# Reshaping a minibinder against ribonuclease VapC

The surface we set out to cover, on ribonuclease VapC from Cytophagales, was largely helical, with greasy side chains set among charged ones. Every structure and binding outcome here came from computer prediction, and none was measured in an experiment.

The target: MKERLFCDTNALIRLLEGDALVSALLAEKRIYISAITEMEMQCKPNIKASERAIIRDLLSYCIIVDLTDAIKDRAIKVRLSTRLKLMDAIVGASAIEAGLPLVTADEKFSSLRGTDVIMLPQR

The starting binder, 86 residues long: QSLEEEFEEKAEEILEDFKKDLKKAKENGSTYAENLKLANKYRKRFVKLMEEYVKQVKKNGGKVSKKDYGRIRLFLFLMMQKLSDQ

The binder's helix 1 ran past target S50, I54 and D57, while its helix 3 lay across target L15, L16, L26, L58 and Y61. We compared each mutant with the parent, meaning the best design up to that point.

## E9F/E12I

Following E9F/E12I, the binder was predicted to bind more tightly. On helix 1, E9 had only grazed target S50, and E12 had sat near the like charge of target D57. Now F9 packed on the target's A49 and S50, and I12 on its A53 and I54. Trading repulsion for nonpolar contact probably helped, even though binder R71 lost its polar bonds. We carried both changes forward.

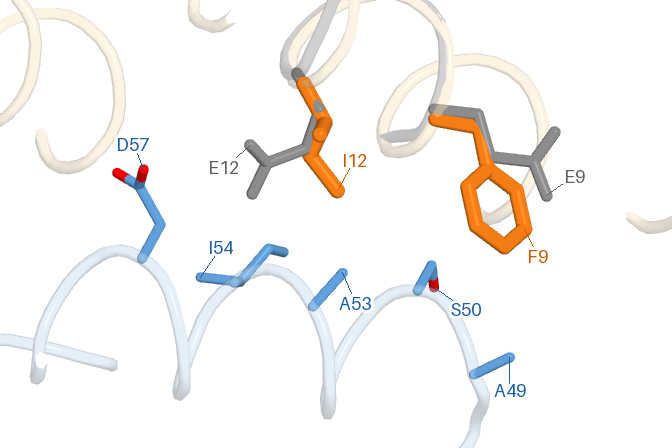
E9F and E12I near target A49, S50, A53, I54 and D57, with old side chains gray, new ones orange and target residues blue. Each close-up shows one of several predicted models, with close polar atoms joined by dashes; the description keeps to bonds found in a majority of the models.

## E16D/G70E

With E16D/G70E present, the modelled hold loosened sharply. Shortening the binder's acid at 16 left it still close to the negative charge of target D57. On helix 3, G70 had hardly touched target E17 and G18, whereas E70 packed on G18. A new acid so near E17 may have been unwelcome. We kept the parent.

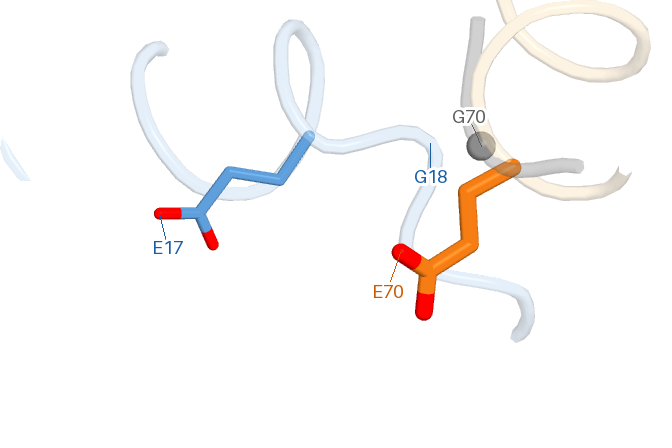
G70E beside target E17 and G18.

## E5D/I12V

Placed in the parent, E5D/I12V shifted predicted binding unfavorably. D5 turned a glancing contact into a salt bridge with target K48. But the smaller V12 kept only target I54, giving up A53, and binder F9 lost its packing too. That packing was perhaps worth more than an exposed ion pair.

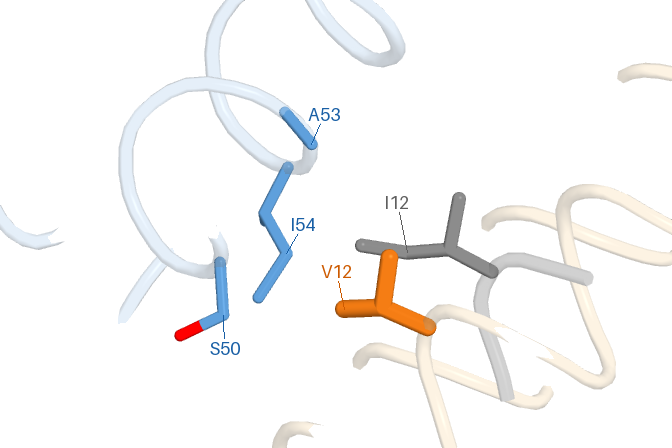
I12V beside target S50, A53 and I54.

## F75E/S84A

F75E/S84A severely compromised predicted affinity, and the binder could no longer be placed with confidence. On helix 3, F75 had packed on target I54, and S84 had hydrogen-bonded to target K2. Putting a charge where a ring met a greasy side chain could have been costly, as could removing the serine hydroxyl.

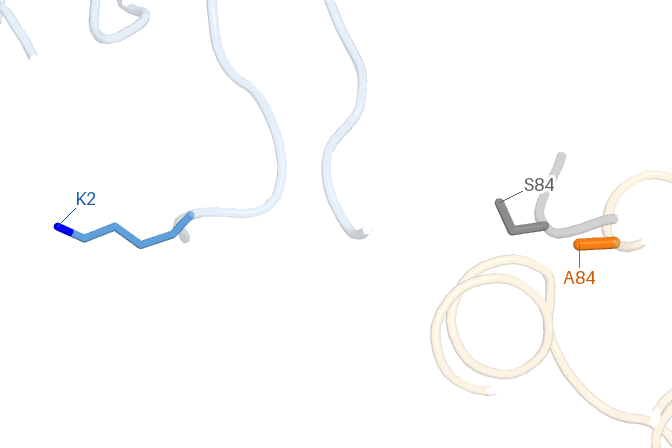
S84A near target K2.

## E8F/F9M

After E8F/F9M, the binder was expected to bind about as tightly as the parent. F8 only brushed target S50, giving up E8's hydrogen bond there and its packing on target I54. M9 covered the same target A49 and S50 as F9, and binder E5 picked up hydrogen bonds to S50, possibly in compensation. The parent stayed.

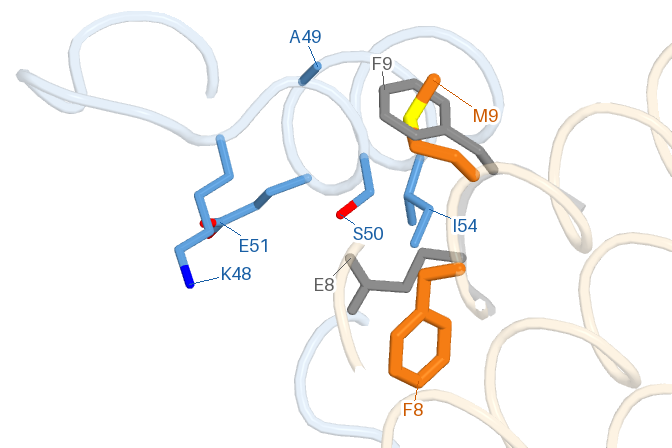
E8F and F9M near target K48, A49, S50, E51 and I54.

## R73Y/L74V

Once R73Y/L74V was present, the computed grip weakened greatly, leaving no reliable pose. Binder R73 had hydrogen-bonded to the target's G18 backbone and packed on its G18, A20 and S23, while L74 had rested on target L16. Tyrosine may not have reproduced arginine's flexible reach, and valine is both shorter than leucine and less comfortable in a helix.

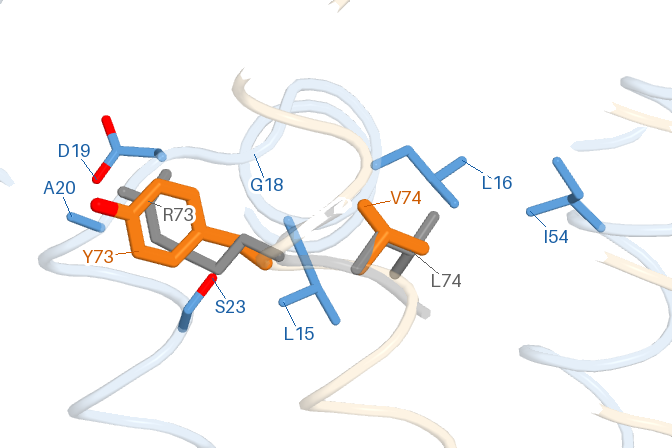
R73Y and L74V near target L15, L16, G18, A20 and I54.

## E5Y/R71F

In the parent, E5Y/R71F moved predicted binding strongly for the worse. Y5, like E5, merely skimmed the target. R71 on helix 3 had packed on target I54, but F71 found no stable contact, and binder E8 and F9 also lost some packing. Neither new ring gained a real surface to rest on.

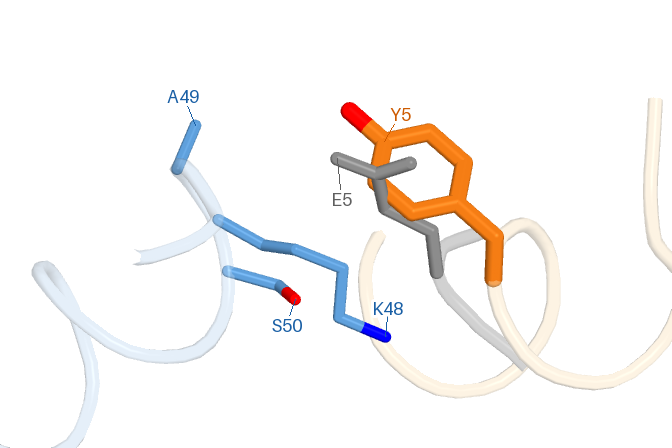
E5Y near target K48, A49 and S50.

## R73N/L74R

R73N/L74R cost a great deal of predicted affinity. N73 kept the bond to the target's G18 backbone but no longer reached A20 or S23. R74 still packed on target L16, and added a bond to its backbone, packing on target I54 and a salt bridge to target E51. Those gains did not explain the result, though partly burying a charge in leucine's place might have.

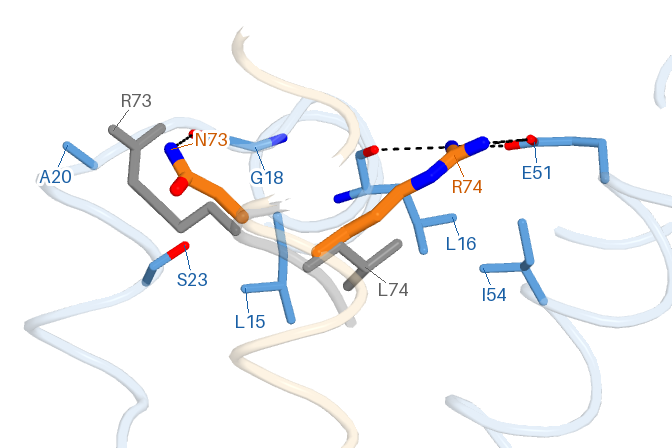
R73N and L74R near target L16, G18, A20, S23, E51 and I54.

## F9T/G70H

Following F9T/G70H, the binder was predicted to bind far less tightly, and its position became uncertain. Threonine removed the ring that had covered target A49 and S50. Histidine added bulk where glycine had just skirted target E17 and G18. Either could have been responsible.

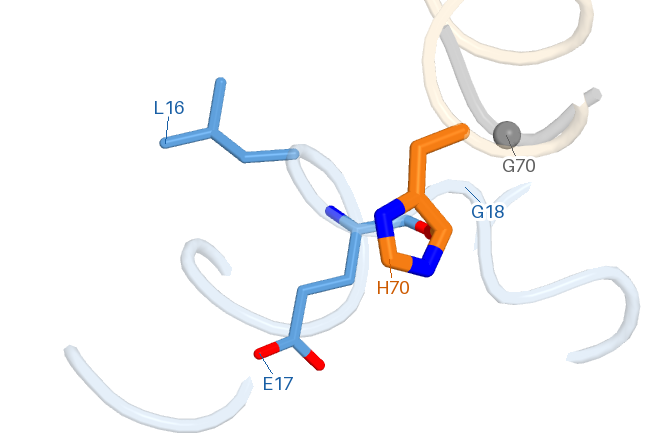
G70H near target L16, E17 and G18.

## E5D/F77N

With E5D/F77N in place, the modelled hold slackened drastically, and no trustworthy pose emerged. E5 had been peripheral, but F77 on helix 3 had packed on target L15, L26 and A27. A small polar amide seemed a poor replacement in that greasy patch, although E5D had also appeared in an earlier losing mutant.

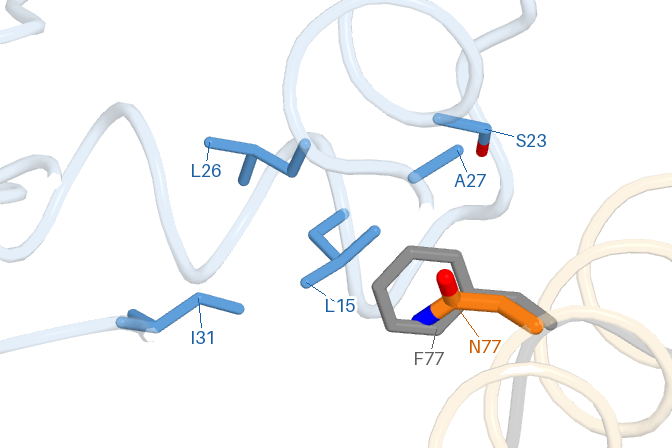
F77N, laid onto the parent's pose, near target L15, S23, L26, A27 and I31.

## L78V/D85L

Introduced into the parent, L78V/D85L shifted predicted binding heavily downward, without a dependable pose. Binder L78 had packed on target L58, and D85 had touched target Y61 and formed a salt bridge with target R30. Valine may have fallen short of L58, and leucine could not supply the charge.

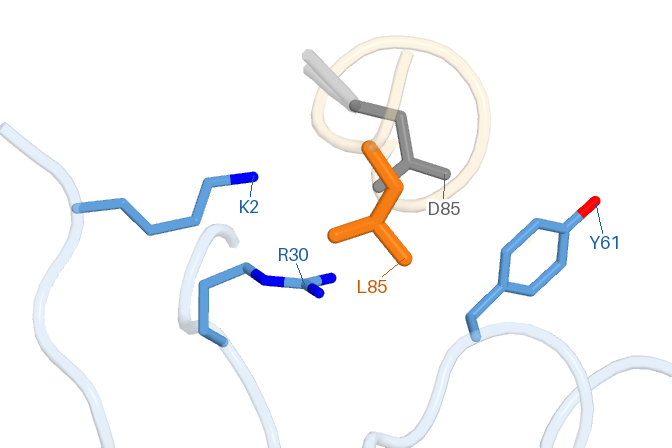
D85L near target K2, R30 and Y61.

## L15F/K82F

L15F/K82F boosted predicted affinity. On helix 1, the binder's L15 had scarcely reached target D57, whereas F15 packed on both D57 and Y61. On helix 3, F82 gave up lysine's salt bridge to D57 and hydrogen bond to Y61 but still packed on that tyrosine. Aromatic cover for Y61 plausibly helped, and binder R71 also regained its bonds to target E51 and the L16 backbone. This became the parent.

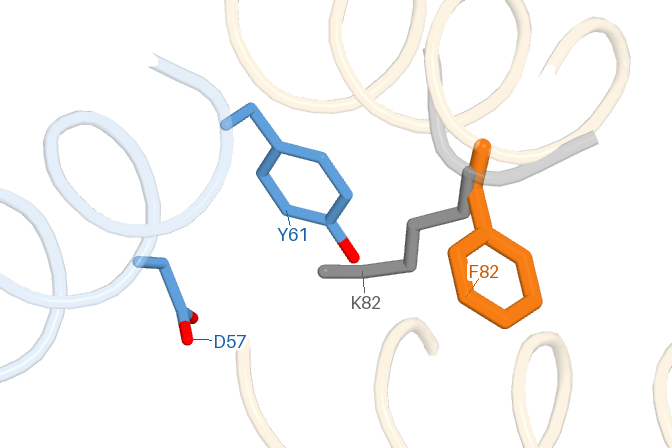
K82F beside target D57 and Y61.

## E8F/D85L

After E8F/D85L, the binder was expected to bind less tightly. F8 packed on target S50, E51 and I54 but lacked E8's hydrogen bond to S50. L85 packed on target R30 and Y61 but sacrificed a salt bridge, which in this parent went to target K2. Greasy contact apparently did not repay the lost polar bonds.

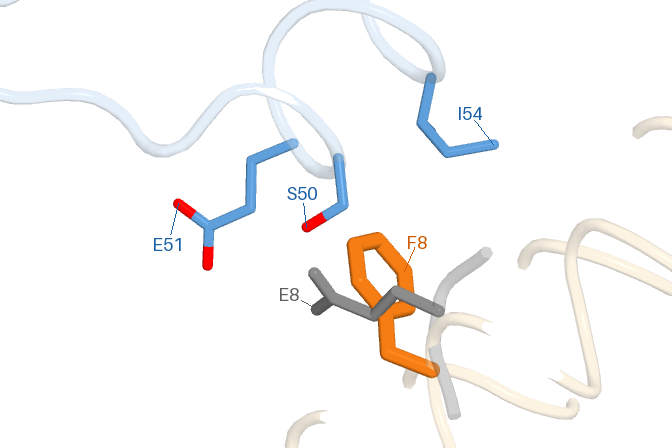
E8F near target S50, E51 and I54.

## F75Y/M80H

When F75Y/M80H was present, the computed hold loosened markedly. Y75 packed on target I54 just as F75 had. M80 on helix 3 had made no lasting contact, while H80 packed on and hydrogen-bonded to target E28. Binder E8 and I12 slipped off I54, but the contacts did not readily explain so large a loss.

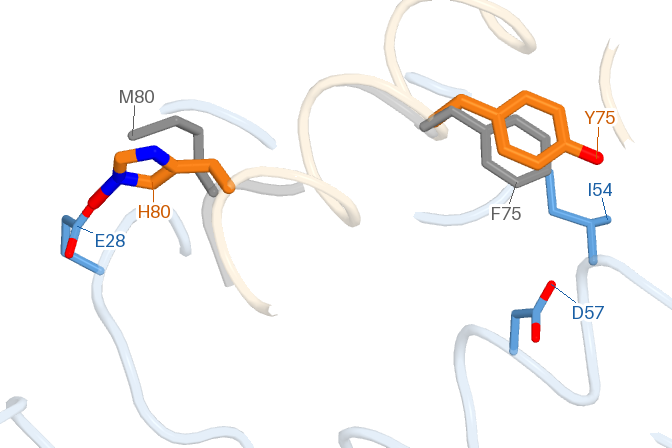
F75Y and M80H near target E28, I54 and D57.

## R71V/Q81N

Placed in the parent, R71V/Q81N shifted modelled binding unfavorably. V71 still touched target I54 but lost arginine's bonds to target E51 and the L16 backbone. Binder Q81 had bonded to the target's E28 and K29 backbone, and the shorter N81 kept E28, dropped K29 and engaged target K2 and Y61. Losing the arginine was one plausible cause.

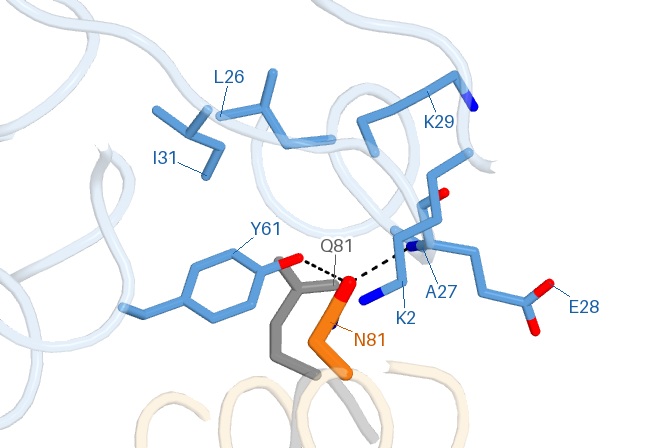
Q81N near target K2, E28, K29 and Y61.

## R73H/Q81N

R73H/Q81N compromised predicted affinity. H73 only grazed target G18, losing arginine's hydrogen bond to that backbone and its packing on G18 and A20. N81 again contacted target K2, E28 and Y61. Histidine may have been too short for the job, although the shared Q81N remained a suspect.

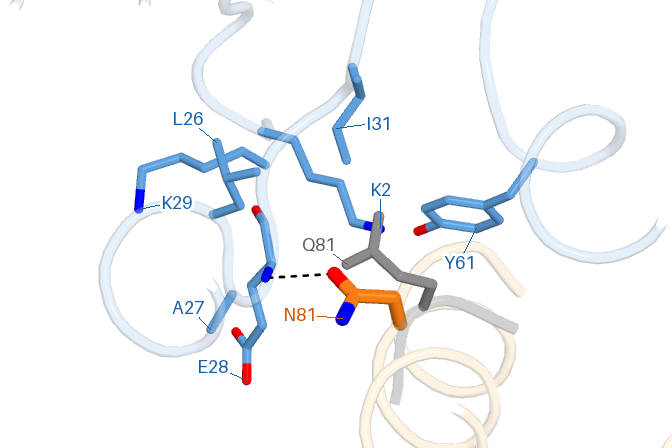
Q81N beside target K2, E28, K29 and Y61.

## F75Y/Q81N

Following F75Y/Q81N, the binder was predicted to bind more tightly. Y75 kept its place on target I54 and this time also packed on and hydrogen-bonded to target D57, which suited a ring tipped with a hydroxyl. N81 again met target K2, E28 and Y61. Both changes had appeared in losing mutants, which cast suspicion on their earlier partners, though neither was tested alone. We carried both forward.

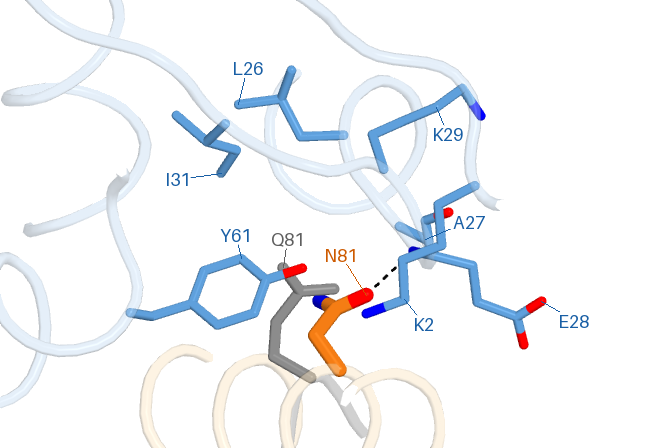
Q81N with target K2, E28, K29 and Y61.

## I12W/G70Q

With I12W/G70Q present, the modelled grip fell away steeply, and the pose was no longer credible. Binder I12 had fitted against target S50, A53 and I54, where tryptophan may have been too large. Glutamine added a side chain near target E17 and G18, and every mutant that replaced G70 had fared badly, always alongside another change.

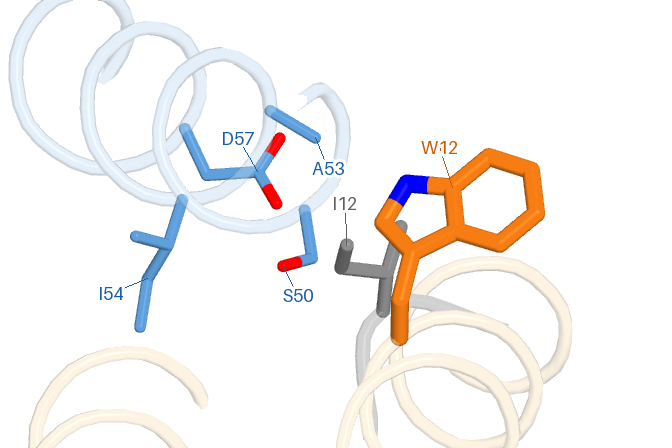
I12W near target S50, A53, I54 and D57.

## What this target wanted

The best design carried E9F/E12I/L15F/F75Y/Q81N/K82F. Its predicted binding was far better than the starting binder's, with a confidently modelled interface.

Its sequence: QSLEEEFEFKAIEIFEDFKKDLKKAKENGSTYAENLKLANKYRKRFVKLMEEYVKQVKKNGGKVSKKDYGRIRLYLFLMMNFLSDQ

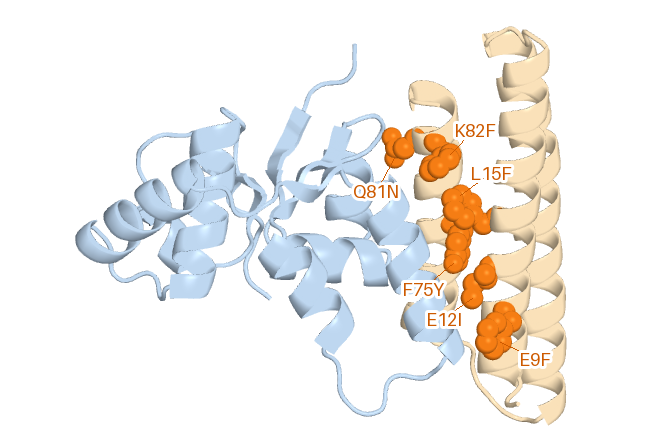
The final complex, with the target pale blue, the binder pale orange and side chains that differ from the start as orange spheres.

Because changes came in pairs, each single-position lesson was an inference. On the binder's helix 1, the predictions favored nonpolar side chains: phenylalanine, or perhaps methionine, at 9 over target A49 and S50, isoleucine at 12 against A53 and I54, and phenylalanine at 15 beside D57.

On helix 3, they favored a greasy center, with binder L74, F77 and L78 covering target L15, L16, L26 and L58, Y75 bridging I54 and D57, and F82 on Y61. Around it they favored polar partners: binder E8 for target S50, R71 for E51, R73 for the G18 backbone, N81 for the E28 backbone, S84 for K2 and D85 for R30.

The predictions argued against shrinking or charging that center, replacing either arginine or the acid at 85, adding a side chain at 70, or making 12 smaller or much larger. Extra salt bridges and hydrogen bonds were no guarantee, and the favored designs covered the target's greasy patches while keeping polar partners around the rim.